A minibinder against ribosome-binding factor A

A phenylalanine on a helix, with a glycine just before it and basic residues nearby, marked this site on ribosome-binding factor A from Erysipelotrichia. Every structure and binding effect described here was computed, and none was measured.

Target sequence: MAKIRVERVEQIVKKEVSLILQNEVKDPRLSNVIITDAKVTSDFSFATLFVTFMQSEHTNEEIFDSLERAKGFIRSKLSSFLKIKKVPQLIFKYDDSLEVGNRIDEVLKDLSN

Starting binder, 69 residues: MTPKELVESGKFKFDYALPTKDGEHYYLKVEVNGKEIAAFVNDNNILVESDDPADVKAAVKIFKEALAQ

Here is the predicted structure of the unmutated complex.
Amino acid sequence: MAKIRVERVEQIVKKEVSLILQNEVKDPRLSNVIITDAKVTSDFSFATLFVTFMQSEHTNEEIFDSLERAKGFIRSKLSSFLKIKKVPQLIFKYDDSLEVGNRIDEVLKDLSN
Amino acid sequence: MTPKELVESGKFKFDYALPTKDGEHYYLKVEVNGKEIAAFVNDNNILVESDDPADVKAAVKIFKEALAQ
């Protein structure tokens, strides 16, 4: 029996969760969320979605609260695409690599004035 | 009965409403086989948060019957 590779599930999770957030969820706090990566455990128990936020009027805490509230809806929609015996539980983690870049840009901006 | 009327009836534990392209989905909870099972419910969908097909079927039946009233 052929087994589904973890990397294939990671690609599907990244793509489909992004589309669900973009096309299905209308919570304004979630309109600027970007999925940067997905990592799935080898037993398919957990899928960690790394997220960043485009410019938003909402705090990171408000956005994460909204993500946590939408998690079950997102997982339900995802399960219909995966068609596998075990659908991973979703974990959202902030990807702070852009925040570091923005801080560098602000330092450079201050120096140029 | 509409999903909003179900929330207002107090028959089900309600947490919040998620805005979606298909309207608001109400996050409701029901006890099935001694377990608390949550679902997103709107006019067109009952999306049950369980990996056990028997619990899904039972929860769907409960919500469909309530909506039919």
């Amino acid at each position: 029996m052929a087994k589904i590779r973890v990397e294939r599930v990671e690609q599907i999770v990244k793509k489909e969760v992004s589309l669900i957030l973009q096309n299905e969820v209308k919570d304004p706090r979630l309109s600027n969320v970007i999925i940067t990566d997905a990592k799935v455990t080898s037993d398919f128990s957990f899928a960690t979605l790394f997220v960043t936020f485009m410019q938003s009027e909402h705090t990171n805490e408000e956005i994460f609260d909204s993500l946590e509230r939408a998690k079950g809806f997102i997982r339900s929609k995802l399960s219909s695409f995966l068609k596998i015996k075990k659908v991973p539980q979703l974990i959202f983690k902030y990807d702070d690599s852009l925040e570091v870049g923005n801080r560098i840009d602000e330092v450079l901006k201050d120096l140029s004035n | 009965m509409t999903p909003k009327e179900l929330v207002e009836s107090g028959k089900f534990k309600f947490d919040y409403a998620l805005p979606t392209k298909d309207g608001e989905h109400y996050y409701l909870k029901v006890e099935v086989n001694g377990k608390e099972i949550a679902a997103f419910v709107n006019d067109n969908n009952i999306l049950v948060e369980s990996d056990d097909p028997a619990d899904v079927k039972a929860a769907v039946k409960i919500f469909k019957e309530a909506l039919a009233q």

That phenylalanine was target F73, and binder L18, T20, H25, F40 and L47 gathered around it. Binder P19 and K21 made backbone hydrogen bonds with target K26 and E24, while binder D51 formed a salt bridge with target R75. Each candidate was built from the running best and compared with it. All mutations were in the binder.

The first candidate, F40S with D51Y, was predicted to weaken binding greatly. F40 had rested against target G72 and F73, and D51 had paired with target R75. Serine offers little nonpolar surface and tyrosine no negative charge, so either loss could explain why no reliable complex emerged.

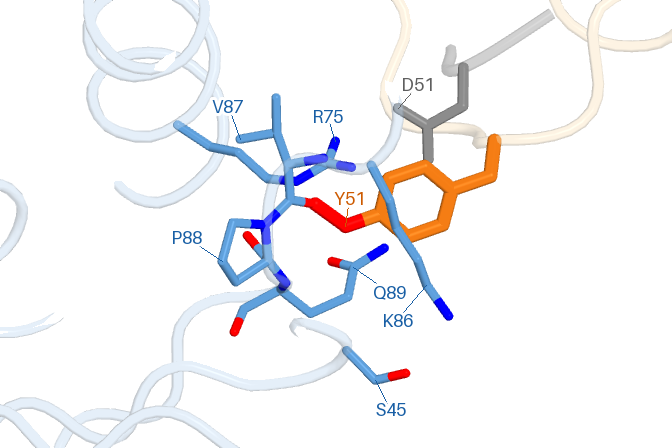
D51Y near target R75 and Q89, with the old side chain gray, the new one orange and target residues blue. In every panel, a dashed line is a polar contact in that particular model; the text counts only contacts that most of the models share.

T20R with F40L also brought a large predicted weakening. Both original residues had touched target F73, and the variant could not be placed with confidence. Arginine is long and charged for a spot beside a ring, while leucine lacks phenylalanine's flat face.

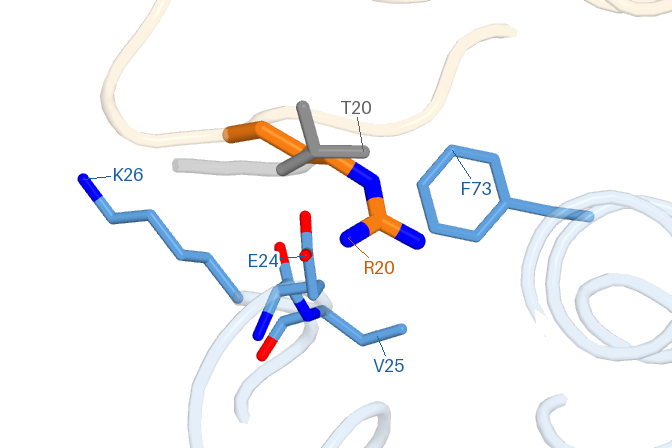
T20R, laid onto the earlier pose, near target E24, K26 and F73.

F40Y with N45E was predicted to strengthen binding. Y40 kept the contacts with target G72 and F73 and added a hydrogen bond to the backbone of target R69. N45 had lacked a steady partner, whereas E45 formed a salt bridge with target K77. Binder D22 also no longer lay close to the like charge of target E24. Any of these might have helped, and both mutations entered the running best.

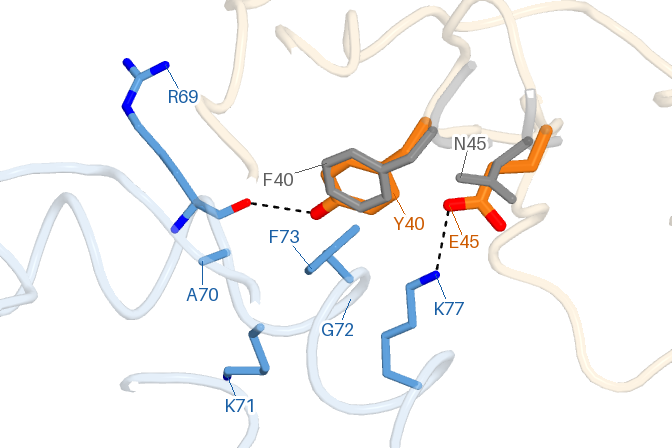
F40Y and N45E with target R69, G72, F73 and K77.

Predicted binding weakened with P19A and L47A. A19 kept the backbone bond to target K26 but lost proline's contact with target D27. L47 had lain against target F73 and S76, whereas A47 only grazed S76. The smaller side chains probably left too much surface uncovered.

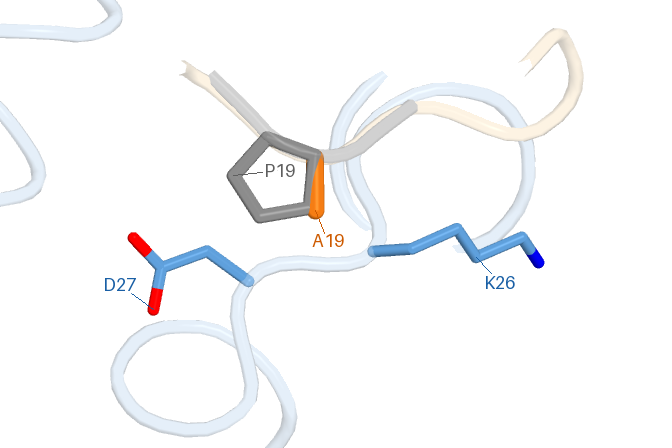
P19A beside target K26 and D27.

Combining K21W and D51E was predicted to weaken binding sharply. K21 had bonded to the backbone of target E24 and D51 had bridged to target R75, but the variant had no dependable placement. Glutamate retains the charge, so its extra length or the bulk of tryptophan may have been the difficulty.

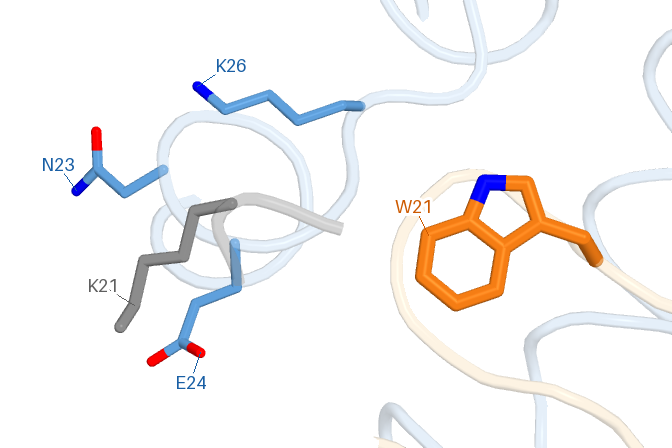
K21W, laid onto the earlier pose, near target N23, E24 and K26.

H25T with D51N weakened predicted binding. T25 still met target F73, but neutral N51 lost the salt bridge and hardly reached target R75. Elsewhere, binder Y40 switched its hydrogen bond from the backbone of target R69 to that of F73, binder E49 left target G72, binder L47 reached target K77, and binder E45 neared the like charge of target E24. The missing bridge was one plausible cause among these shifts.

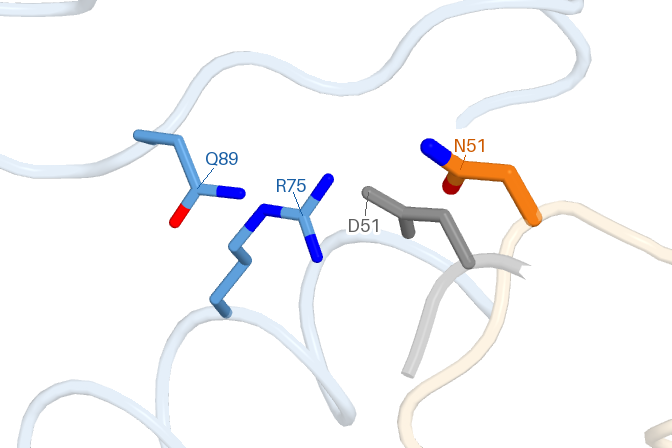
D51N beside target R75 and Q89.

For K21N with L47Y, the prediction was much weaker binding. N21 preserved the contacts with target E24 and added a hydrogen bond to the backbone of target N23. Y47 still touched target F73 and S76, and now also contacted and hydrogen-bonded to target K77. These gains did not explain the result, a reminder that more contacts need not mean a better design.

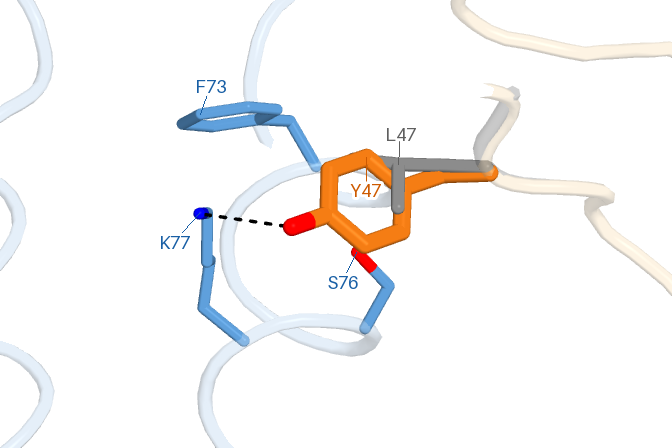
L47Y with target F73, S76 and K77.

Y16H with Y40F was predicted to strengthen binding. Like the tyrosine before it, H16 leaned on target R69 and hydrogen-bonded to its backbone. F40, restored, stayed against target G72 and F73 but gave up the bond to R69. The contacts offered no clear reason for the gain, though that bond was evidently dispensable. The running best now carried Y16H and N45E.

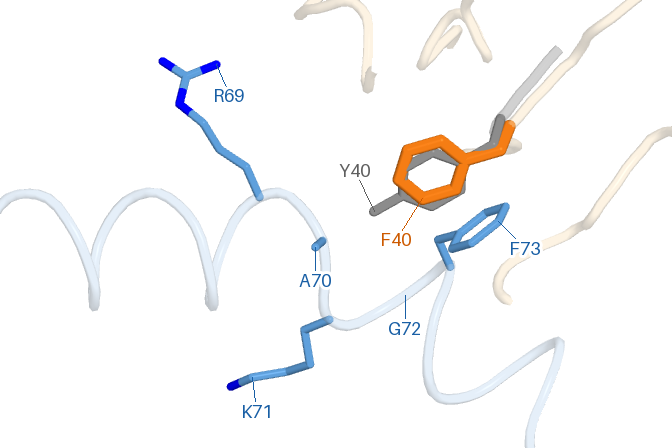
Y40F with target R69, G72 and F73.

Predicted binding grew stronger with Y27R and K61R. Neither position, one in the binder's second strand and the other in its second helix, touched the target steadily before or after. An effect on the binder's own fold was possible, but the contacts could not show it. Both mutations were carried forward.

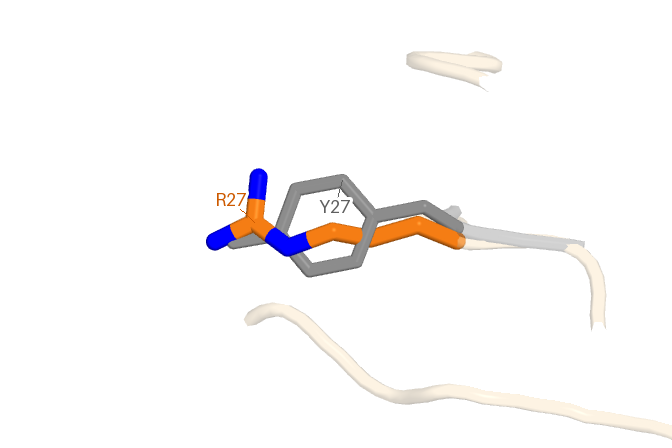
Y27R, with no target residue close enough to be drawn.

P19E with E49R was predicted to weaken binding substantially, and no trustworthy complex resulted. P19 had lain along target K26 and D27, and E49 against target G72. Glutamate at 19 might be repelled by target D27, while arginine at 49 would bring positive charge toward a basic helix.

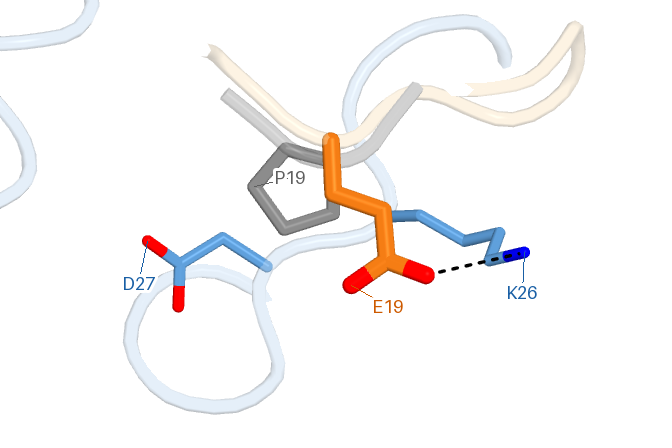
P19E beside target K26 and D27.

A large predicted weakening followed F40W with E45N. W40 still covered target G72 and F73, but N45 lost the salt bridge to target K77. Binder L18 gained target V25, and binder L47 slipped off target S76. The bridge probably mattered, though the larger ring may also have disturbed its neighbors.

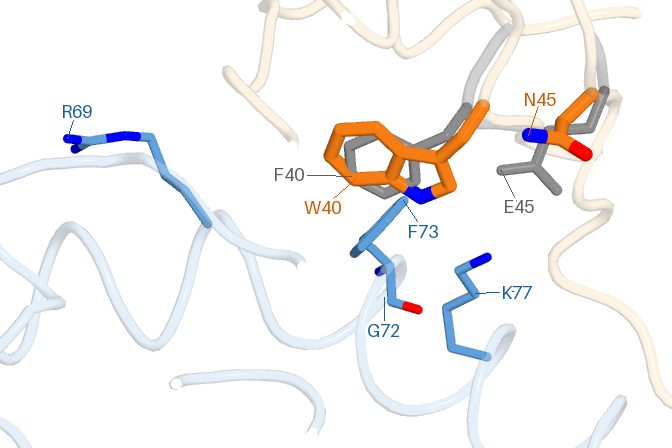
F40W and E45N with target G72, F73 and K77.

T20Y with L47M was predicted to make binding far weaker. T20 had touched only target F73, whereas Y20 also reached target E24 and V25 and hydrogen-bonded to E24 and K77. M47 added target K77 to leucine's contacts with F73 and S76. The richer contacts left the loss unexplained.

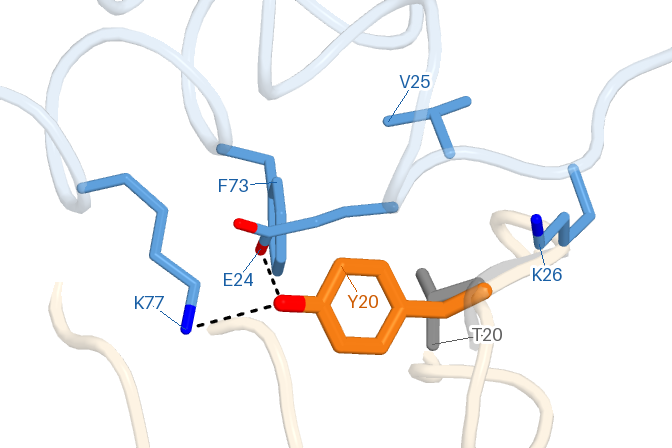
T20Y among target E24, V25, F73 and K77.

With H16N and E49R, predicted binding fell steeply. H16 had bonded to target R69 and E49 had touched target G72, but the variant found no convincing position. E49R had now appeared in both this and an earlier such candidate, which cast suspicion on it without clearing the loss of the ring at 16.

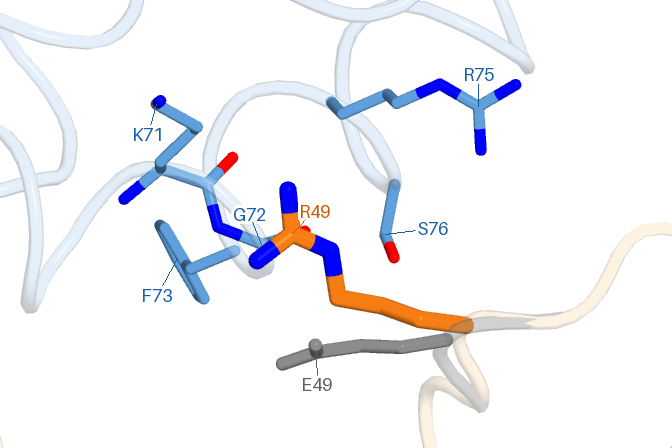
E49R, laid onto the earlier pose, near target K71, G72 and R75.

F40I with L47E was predicted to weaken binding severely, leaving the arrangement of the complex uncertain. Both original side chains had sheltered target F73. Branched isoleucine may fit poorly over target G72, where a flat ring can lie close, and glutamate would put a charge in a nonpolar patch.

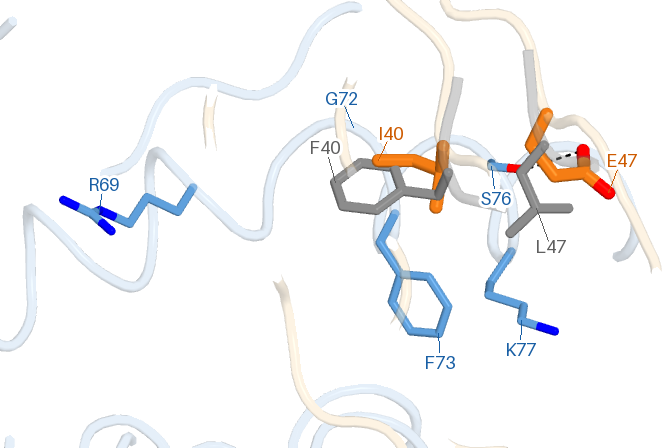
L47E and F40I with target G72, F73, S76 and K77.

H25F with E49L gave much weaker predicted binding. H25 had touched target F73 and E49 target G72, but neither replacement held a steady contact, and the binder shifted on the target. Making these positions more hydrophobic apparently did not favor the original arrangement.

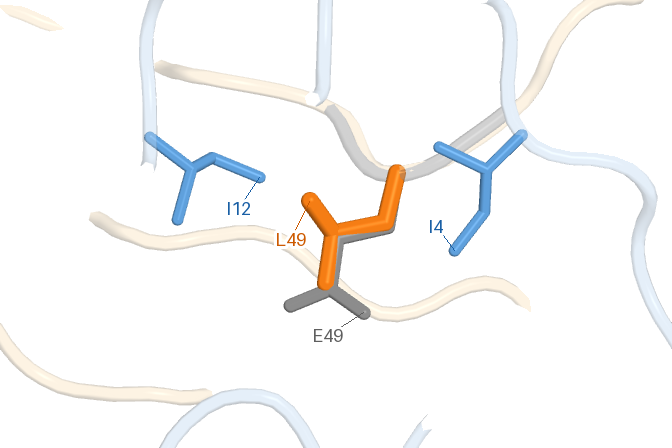
E49L, with the old binder laid onto the new pose, near target I4 and I12.

H16W with K21R left predicted binding essentially unchanged. W16 kept the contact and backbone bond with target R69, suggesting room for rings of different sizes. R21 retained lysine's contacts with target E24 and added a salt bridge to it. Neither mutation was carried forward.

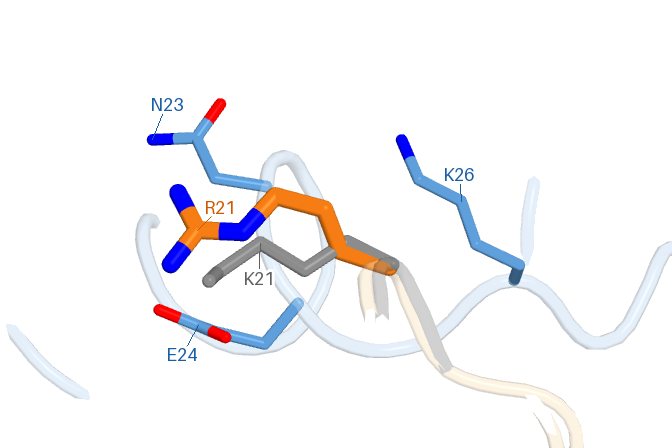
K21R beside target N23, E24 and K26.

L18A with E49N was predicted to weaken binding markedly, and no credible complex formed. L18 had lain against target A70 and F73, and E49 against target G72. Alanine would leave a gap beside the ring, and asparagine would remove negative charge near the basic helix, so either could have contributed.

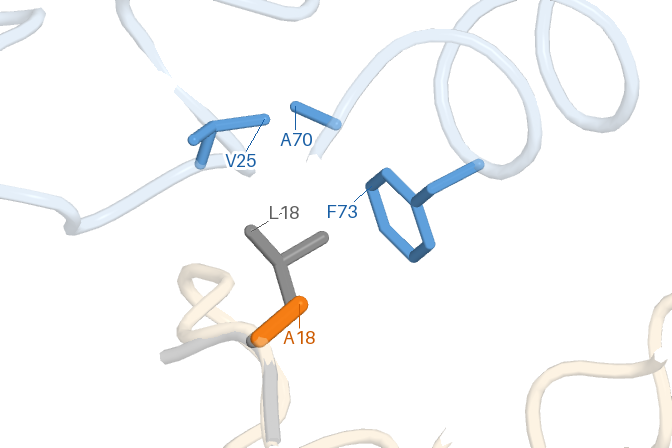
L18A, laid onto the earlier pose, near target V25, A70 and F73.

The best design overall came from the ninth candidate and carried Y16H, Y27R, N45E and K61R. It was predicted to bind far more strongly than the start, with a confidently modelled interface.

Final binder: MTPKELVESGKFKFDHALPTKDGEHYRLKVEVNGKEIAAFVNDNEILVESDDPADVKAAVRIFKEALAQ

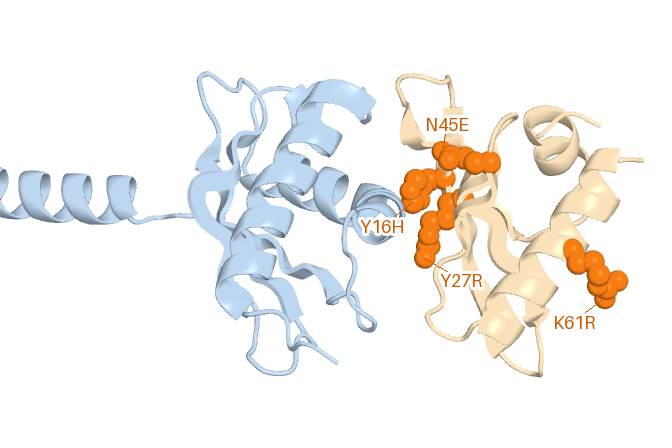
The whole final complex, with the target pale blue, the binder pale orange and side chains that differ from the start as orange spheres.

Because mutations came in pairs, preferences at single positions remained inferences. The predictions favored a close-fitting collar around target F73: leucines at binder 18 and 47, threonine at 20, histidine at 25, and phenylalanine or tyrosine at 40, lying over target G72. They favored acidic partners for the basic helix, with binder E45 facing target K77 and D51 facing target R75, and they favored keeping E49 beside target G72.

At the edges, the predictions favored an aromatic ring at binder 16 against target R69, proline at 19 along target K26 and D27, and lysine or arginine at 21 beside target E24. Arginines at binder 27 and 61 helped as a pair without steady target contact. The changes to avoid, on these predictions, were shrinking, enlarging or charging the collar, replacing the acidic residues, and accepting a side chain merely because it made more contacts.